Target, Endonuclease V from Rotaria: MASKKASNNKKKETCLNVEIKDFIEFGNQIDTNDLLPKWAQEQENMVPSIITDIDQIEQPIKYIAGLDISFVKESNKAVASMIIFDYETLNIVAKISIYCIIHTPYISGYLAFREAPVFMKIIDIQKEHCPHLVPQVILMDGNGVWHPRRAGIASHFGVLSGIPCFGVSKKVLNTDGITREKIEELLAEKAPEKDQYFEVNGDSGNILGIAYNVTGSVKSAVYISVGHKITLKTACDIFKSVTKYRNCEPIRQADLLSREIVAQLS

Starting nanobody (VHH): QVKLEESGGGLVQAGGSLRLSCAASGSTDDLYGMGWFRQAPGKEREFVADIYLRAGSTYYADSVKGRFTIYRDNYKNTVYLQMNSLKPEDTAVYYCNARNLVTIEEYWGQGTQVTVSS

Folding the sequences together gives this model.
């Protein structure tokens, strides 16, 4: 991995700002009880299409992006954001936000059916407004194959979009024998200091992802899991290159933008 | 609304081939997946193959993997199922399915009969 050079005085983050304020509606007000078996089957059906054993990333990597959604408290209103970075300089070259009404409920293990449609629409907006700033890799807040059916948001979105992507989560999703308590014990043993990490295997022997000690505290580790068209090694290398001090910048900046706008709507 | 029109069914000898077509019309901009299911007499409808329309990713039921291929013609909003090495147990009515990304609605065609004789 080439070292990233900080650029302090060359360019401002205001190159492009796209904000779609007309609310886009997602889902409908239907009883999801009939959908859960179909959703679980769709997750199982897509797993063979998820590519994790080889990188299919167009080289050289020039742009990467982070995605996030923030919700207005006690409301179906949300803001989805995409922050596009120049990979070499880590300068932000685009900020894209869309206002949403999301009727699909949150159901544990099925987050992607709520959020992937929104992310697919923000990709459409990106292609329309800044077609020359196509990210080669997308970082997502959440999990990829670290998931009960191995089809978390990053893998689901990856299969739908065809874009290489991986997940970074601050929360442990209990699956395959791995719990928060177990992983914190393993972190204390295998990665007790800042910037140490290790591959996490489930009870089945499957690799779930990487536990990465970003701060030197096992309580604040992050969990990296492959999504699609990327190997875990490459995902970890990209994560290291875009994580400054204690923050994965593509995801942090996407979260900040969406939460800032949500605060204005509240 | 989305209308799905299947075609290409018929009678074929074991070991032969058929190509099914499903043309989607109407409000198709937000379809994200299209696929095929089949139903033999007295049995439940079962999954056959699916394609994710933007990425082109495909997946198949184990019973047809290696023999059937699903693919899309983007110009005509049409999905095809190439069925090779057909067996009598492939005999069924084949239904096209399409799914809307935004509304989560599901659409079904009327079905096309495939009959594989010994």

The target site is mostly helical. It combines nonpolar side chains (Met46, Phe113, Pro117, Met120, Val159, Leu160) with charged ones (Lys38, Glu42, Asp124), beside a strand and loop running from Glu25 to Ile30. Numbering is sequential along each chain, including the nanobody.

All structures and outcomes here are computed, with no affinity measured. Each variant is built on and compared with the parent, the best design so far.

## Variant 1: Tyr32Trp

In the binder's CDR1, Tyr32 hydrogen-bonds to target Glu42 and packs against Leu160. With Trp, the modelled interface deteriorates. The larger ring keeps Leu160 but loses the Glu42 bond, so the tyrosine hydroxyl probably matters.

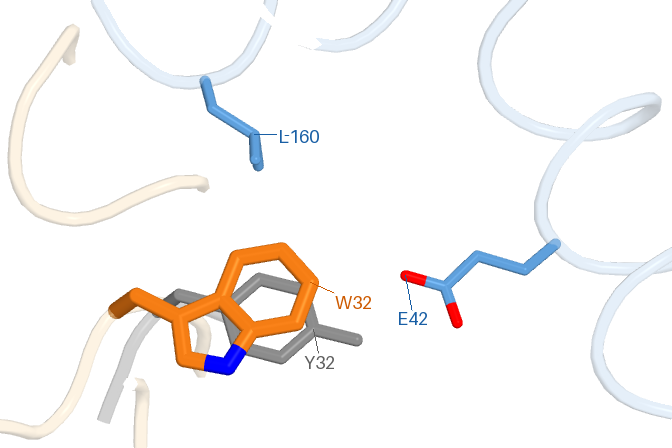
Tyr32Trp beside Glu42 and Leu160, with the old side chain gray, the new one orange and target residues blue. These views use one predicted model apiece and draw its polar contacts as dashes; only those that persist from model to model count as bonds in the text.

## Variant 2: Thr103His, Glu106Tyr

In CDR3, Thr103 bonds through its backbone to target Asn28, and Glu106 forms a salt bridge with Lys38. Predicted binding is greatly reduced. His103 keeps the backbone bond, while Tyr106 bonds to target Glu42 instead of Lys38. The lost charge pair is a plausible cause, though neither swap is tested alone.

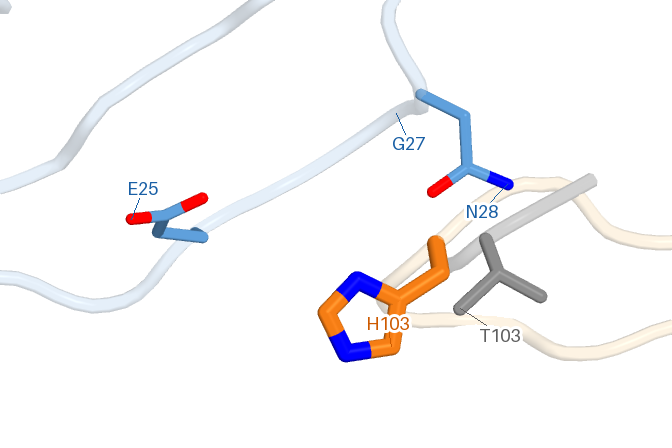
Thr103His with target Glu25, Gly27 and Asn28.

## Variant 3: Tyr52Ile

Tyr52 in CDR2 hydrogen-bonds to target Glu42 and lies against Met46, Val159 and Leu160. The modelled interface deteriorates sharply with Ile, leaving no reliable pose. A shorter, purely nonpolar side chain presumably cannot both cover that patch and reach the carboxylate.

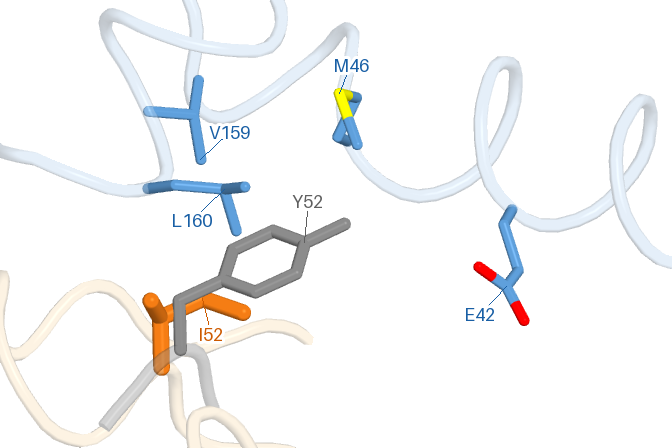
Tyr52Ile with target Glu42, Met46, Val159 and Leu160.

## Variant 4: Tyr32Asn

This swap puts a small amide in place of the ring touching target Glu42 and Leu160. Predicted binding is much reduced, and the binder's placement becomes uncertain. Asn can donate hydrogen bonds, but likely lacks the reach and packing surface.

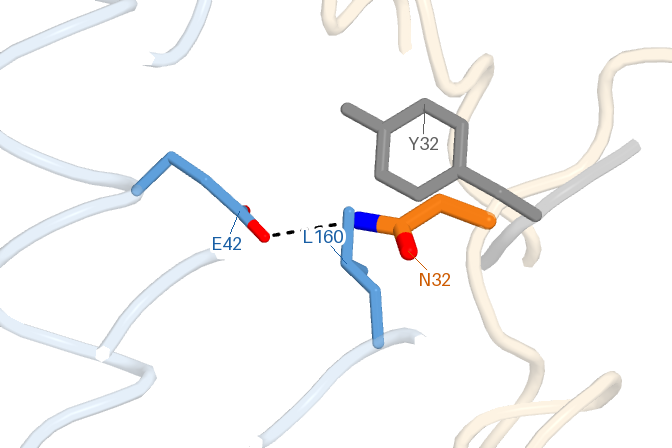
Tyr32Asn with target Glu42 and Leu160.

## Variant 5: Ala55Met, Ser57Gln

In CDR2, Ala55 rests on target Ser161, and Ser57 grazes Ser49 and Val159. The modelled interface deteriorates badly, with no dependable pose. Both replacements are longer, so either could crowd this stretch.

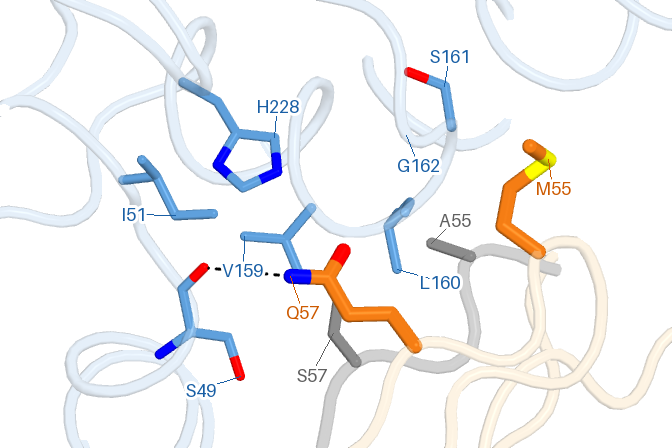
Ala55Met and Ser57Gln near target Ser49, Val159 and Ser161.

## Variant 6: Ile104Glu

Ile104 in CDR3 only brushes target Asn28 and Leu35. With Glu, predicted binding is reduced. The new residue contacts Gly27 and hydrogen-bonds to the target's Thr104, but binder Tyr52 loses its Glu42 bond. A charge may be unwelcome in these partly nonpolar surroundings.

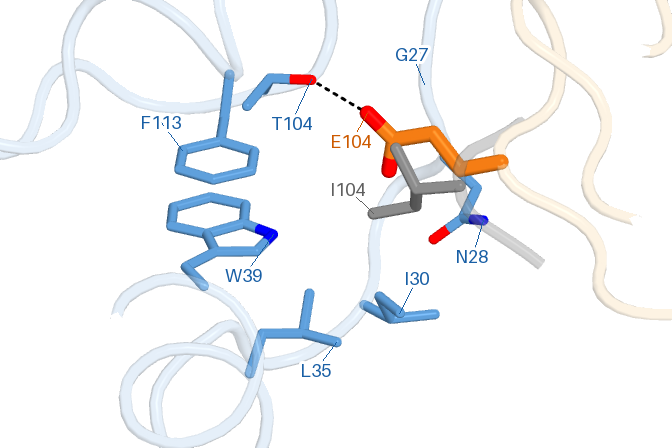
Ile104Glu near target Gly27, Asn28, Leu35 and Thr104.

## Variant 7: Tyr59Ser, Arg99Leu

Tyr59 in CDR2 packs against target Asn45 and Met46, while Arg99 in CDR3 forms a salt bridge with Glu42. Predicted binding is heavily reduced, and no trustworthy pose emerges. Leu cannot pair with a carboxylate, a likely cost, but this variant cannot separate the two swaps.

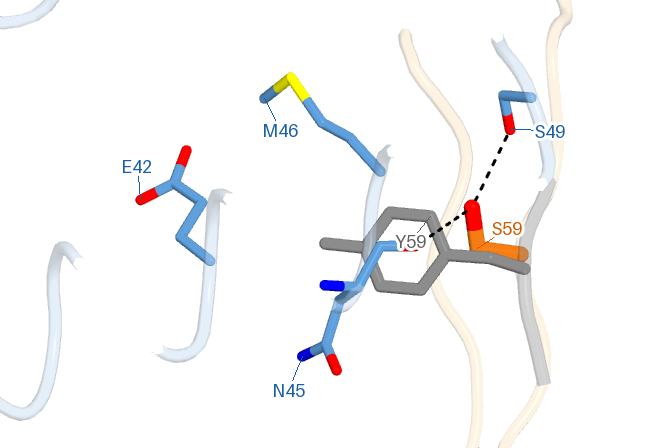
Tyr59Ser with target Glu42, Asn45, Met46 and Ser49.

## Variant 8: Asp30Asn, Glu105Leu

Asp30 in CDR1 pairs with target Lys121, and Glu105 in CDR3 skims Asn28. The modelled interface deteriorates markedly. Asn30 holds no lasting contact, and Leu105 still only skims Asn28. The lost salt bridge or a newly exposed nonpolar side chain could contribute.

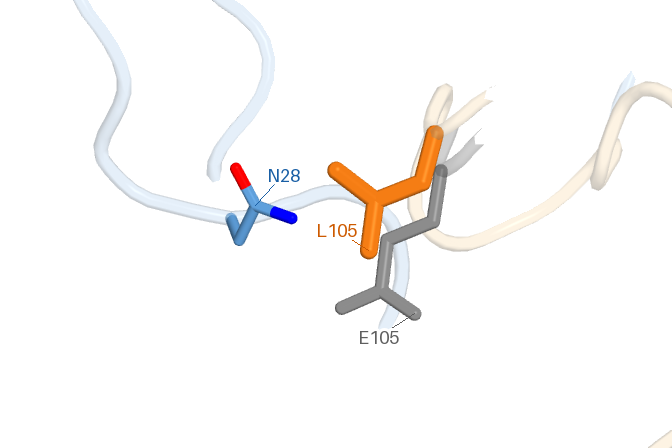
Glu105Leu beside target Asn28.

## Variant 9: Tyr32Asn, Glu106Gln

Amides replace Tyr32, which touches target Glu42 and Leu160, and Glu106, the partner of Lys38. Predicted binding is again far reduced, without a credible pose. Tyr32Asn does that alone, so this says little about Gln106.

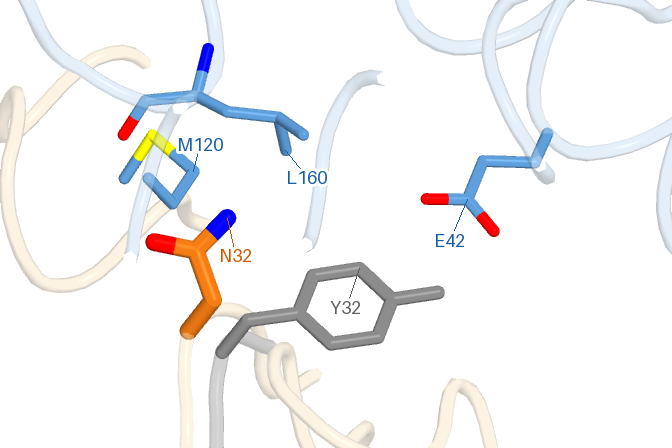
Tyr32Asn with target Glu42, Met120 and Leu160.

## Variant 10: Ser57Thr

Ser57 sits lightly against target Ser49 and Val159, and Thr adds one methyl group. The modelled interface improves, making this the new parent. Thr57 makes the same faint contacts, and binder Thr58 loses a backbone bond to Ser49, so the contacts do not explain the gain.

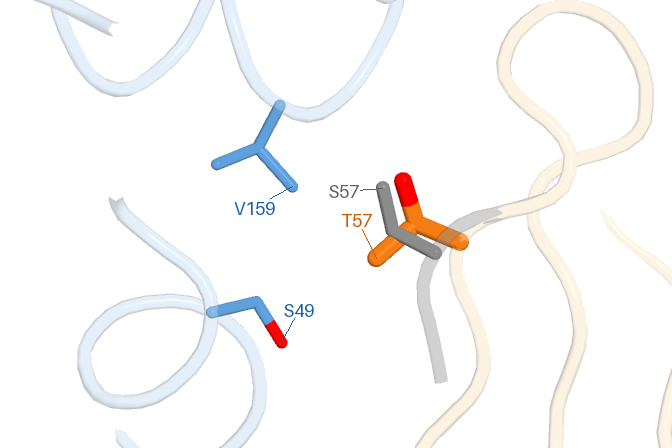
Ser57Thr with target Ser49 and Val159.

## Variant 11: Leu101Asp, Ile104Leu

In CDR3, Leu101 packs against target Pro117 and Met120, while Ile104 grazes Gly27, Ile30 and Pro117. Predicted binding is severely reduced, and the pose is unresolved. Burying a carboxylate against proline and methionine is the likelier problem, though the swaps come together.

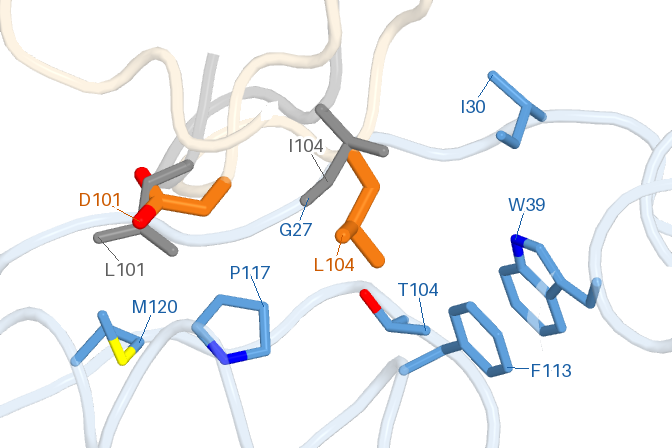
Leu101Asp and Ile104Leu near target Ile30, Phe113, Pro117 and Met120.

## Variant 12: Tyr32Asp, Tyr52Ser

In this parent, Tyr32 leans on target Leu160, while Tyr52 bonds to Glu42 and covers Met46, Val159 and Leu160. The modelled interface deteriorates drastically, with no convincing placement. Removing both rings probably strips the packing, and Asp32 may also repel Glu42.

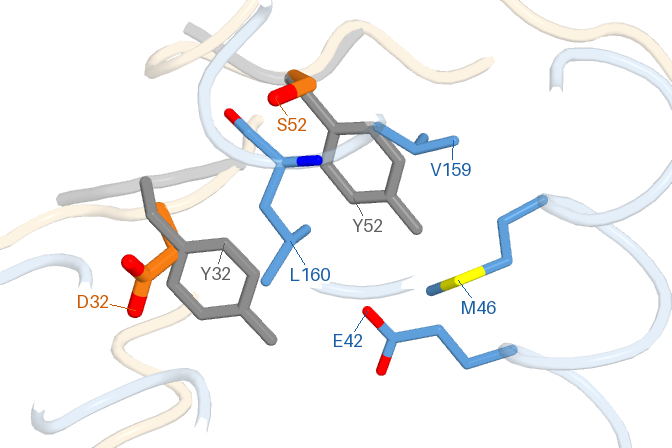
Tyr32Asp and Tyr52Ser laid onto the parent's pose, with target Glu42, Met46, Val159 and Leu160.

## Variant 13: Ile104Ala

Ala shortens a side chain that lightly touches target Gly27, Ile30 and Pro117. Predicted binding is reduced by a wide margin. Only a faint Gly27 contact remains, suggesting that nonpolar bulk here matters more than those light contacts imply.

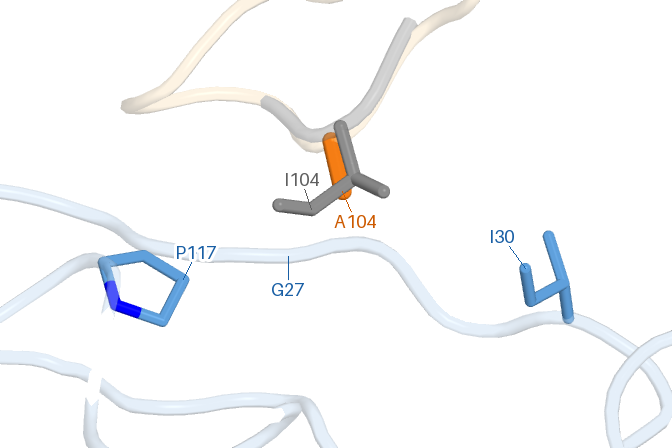
Ile104Ala with target Gly27, Ile30 and Pro117.

## Variant 14: Asn100Asp

Asn100 in CDR3 has no consistent contact with the target. Predicted binding is improved with Asp, which joins Thr57 in the parent. Asp100 makes no steady contact either, so any effect through loop shape or overall charge is conjecture.

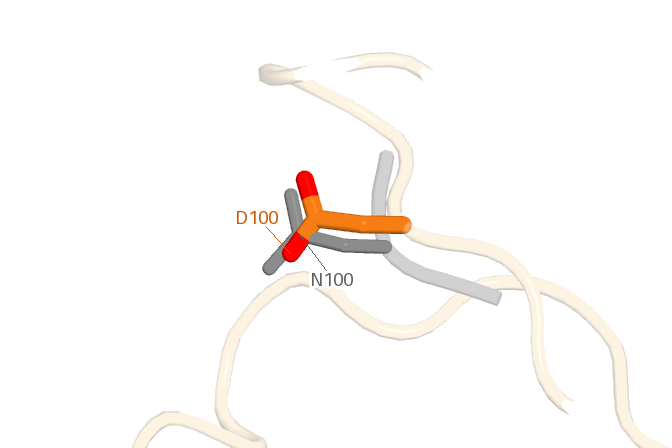
Asn100Asp, with no target residue close enough to draw.

## Variant 15: Tyr52Met

A flexible thioether replaces the ring that bonds to target Glu42 and packs against Met46, Val159 and Leu160. The modelled interface deteriorates steeply. Met52 merely brushes Val159 and Leu160. As with Ile, hydrophobicity alone seems no substitute for a ring carrying a hydroxyl.

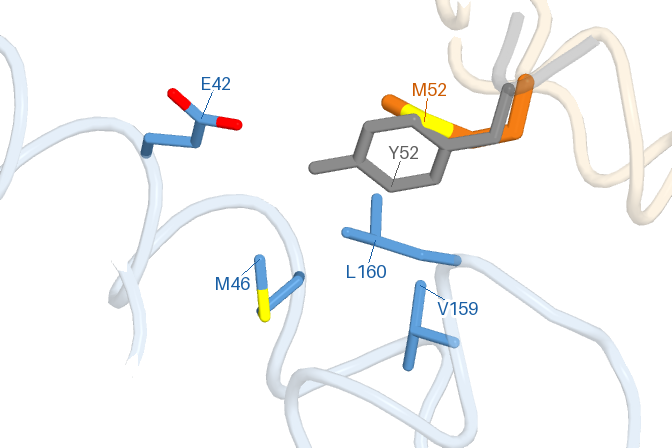
Tyr52Met with target Glu42, Met46, Val159 and Leu160.

## Variant 16: Tyr59Ser, Ile104Leu

In the current parent, Tyr59 packs against target Asn45, and Ile104 against Gly27, Ile30 and Pro117. Predicted binding is improved, and both swaps are kept. Ser59 hydrogen-bonds to the backbone of Asn45, Leu104 reaches target Phe113, and the binder's framework Phe47 settles against Asn45. These gains apparently outweigh losses that include the salt bridge from binder Asp30 to Lys121.

Neither swap can take sole credit. Their success here does suggest that Arg99Leu and Leu101Asp drove the losses in variants 7 and 11, although the parents differ.

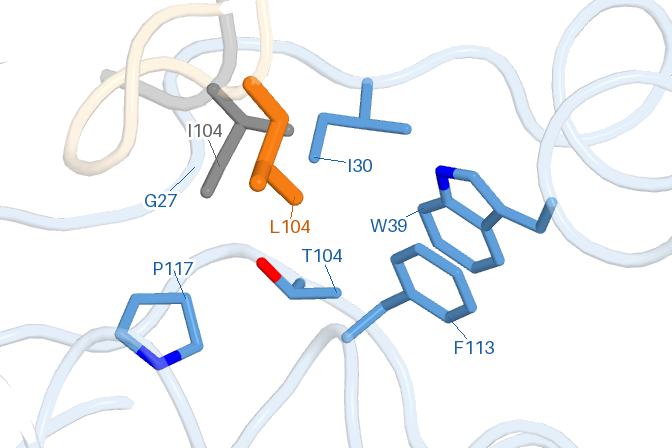
Ile104Leu with target Gly27, Ile30, Phe113 and Pro117.

## The resulting design

The best design overall is variant 16: QVKLEESGGGLVQAGGSLRLSCAASGSTDDLYGMGWFRQAPGKEREFVADIYLRAGTTSYADSVKGRFTIYRDNYKNTVYLQMNSLKPEDTAVYYCNARDLVTLEEYWGQGTQVTVSS

It carries Ser57Thr, Tyr59Ser, Asn100Asp and Ile104Leu. Its modelled interface is confident and greatly improved over the start. In this model, Thr57 packs against target Val159 and bonds to its backbone.

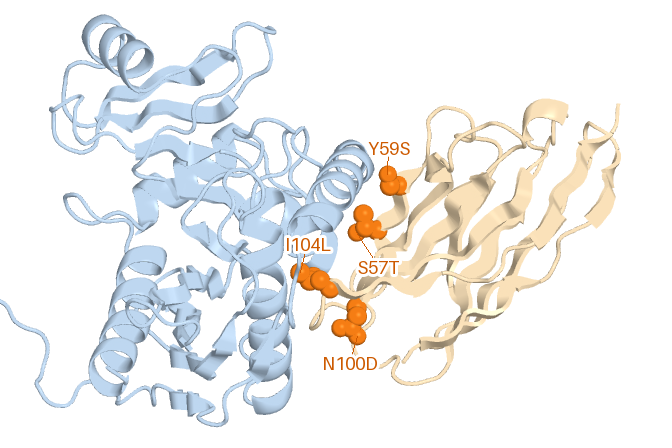
The final complex, with the target pale blue, the binder pale orange and side chains differing from the start as orange spheres.

## What this target wants

The predictions favor tyrosines at binder positions 32 and 52, where each hydrogen-bonds to target Glu42 and packs against the patch around Leu160. Every replacement tried there fares worse.

They also favor keeping Arg99 opposite target Glu42, Glu106 opposite Lys38, and Leu101 against Pro117 and Met120, though that evidence comes from paired swaps. Binder Arg54 pairs with target Asp124 but is never varied.

Position 104 appears to need a sizeable aliphatic side chain, with Leu reaching target Phe113. Small hydroxyl residues at 57 and 59 suit the nearby target backbone, and Asp is preferred at 100 for unclear reasons.

In these models, the changes to avoid are replacing either central tyrosine, breaking the CDR3 salt bridges, putting acids at 101 or 104, shrinking 104, and lengthening 55 and 57 together.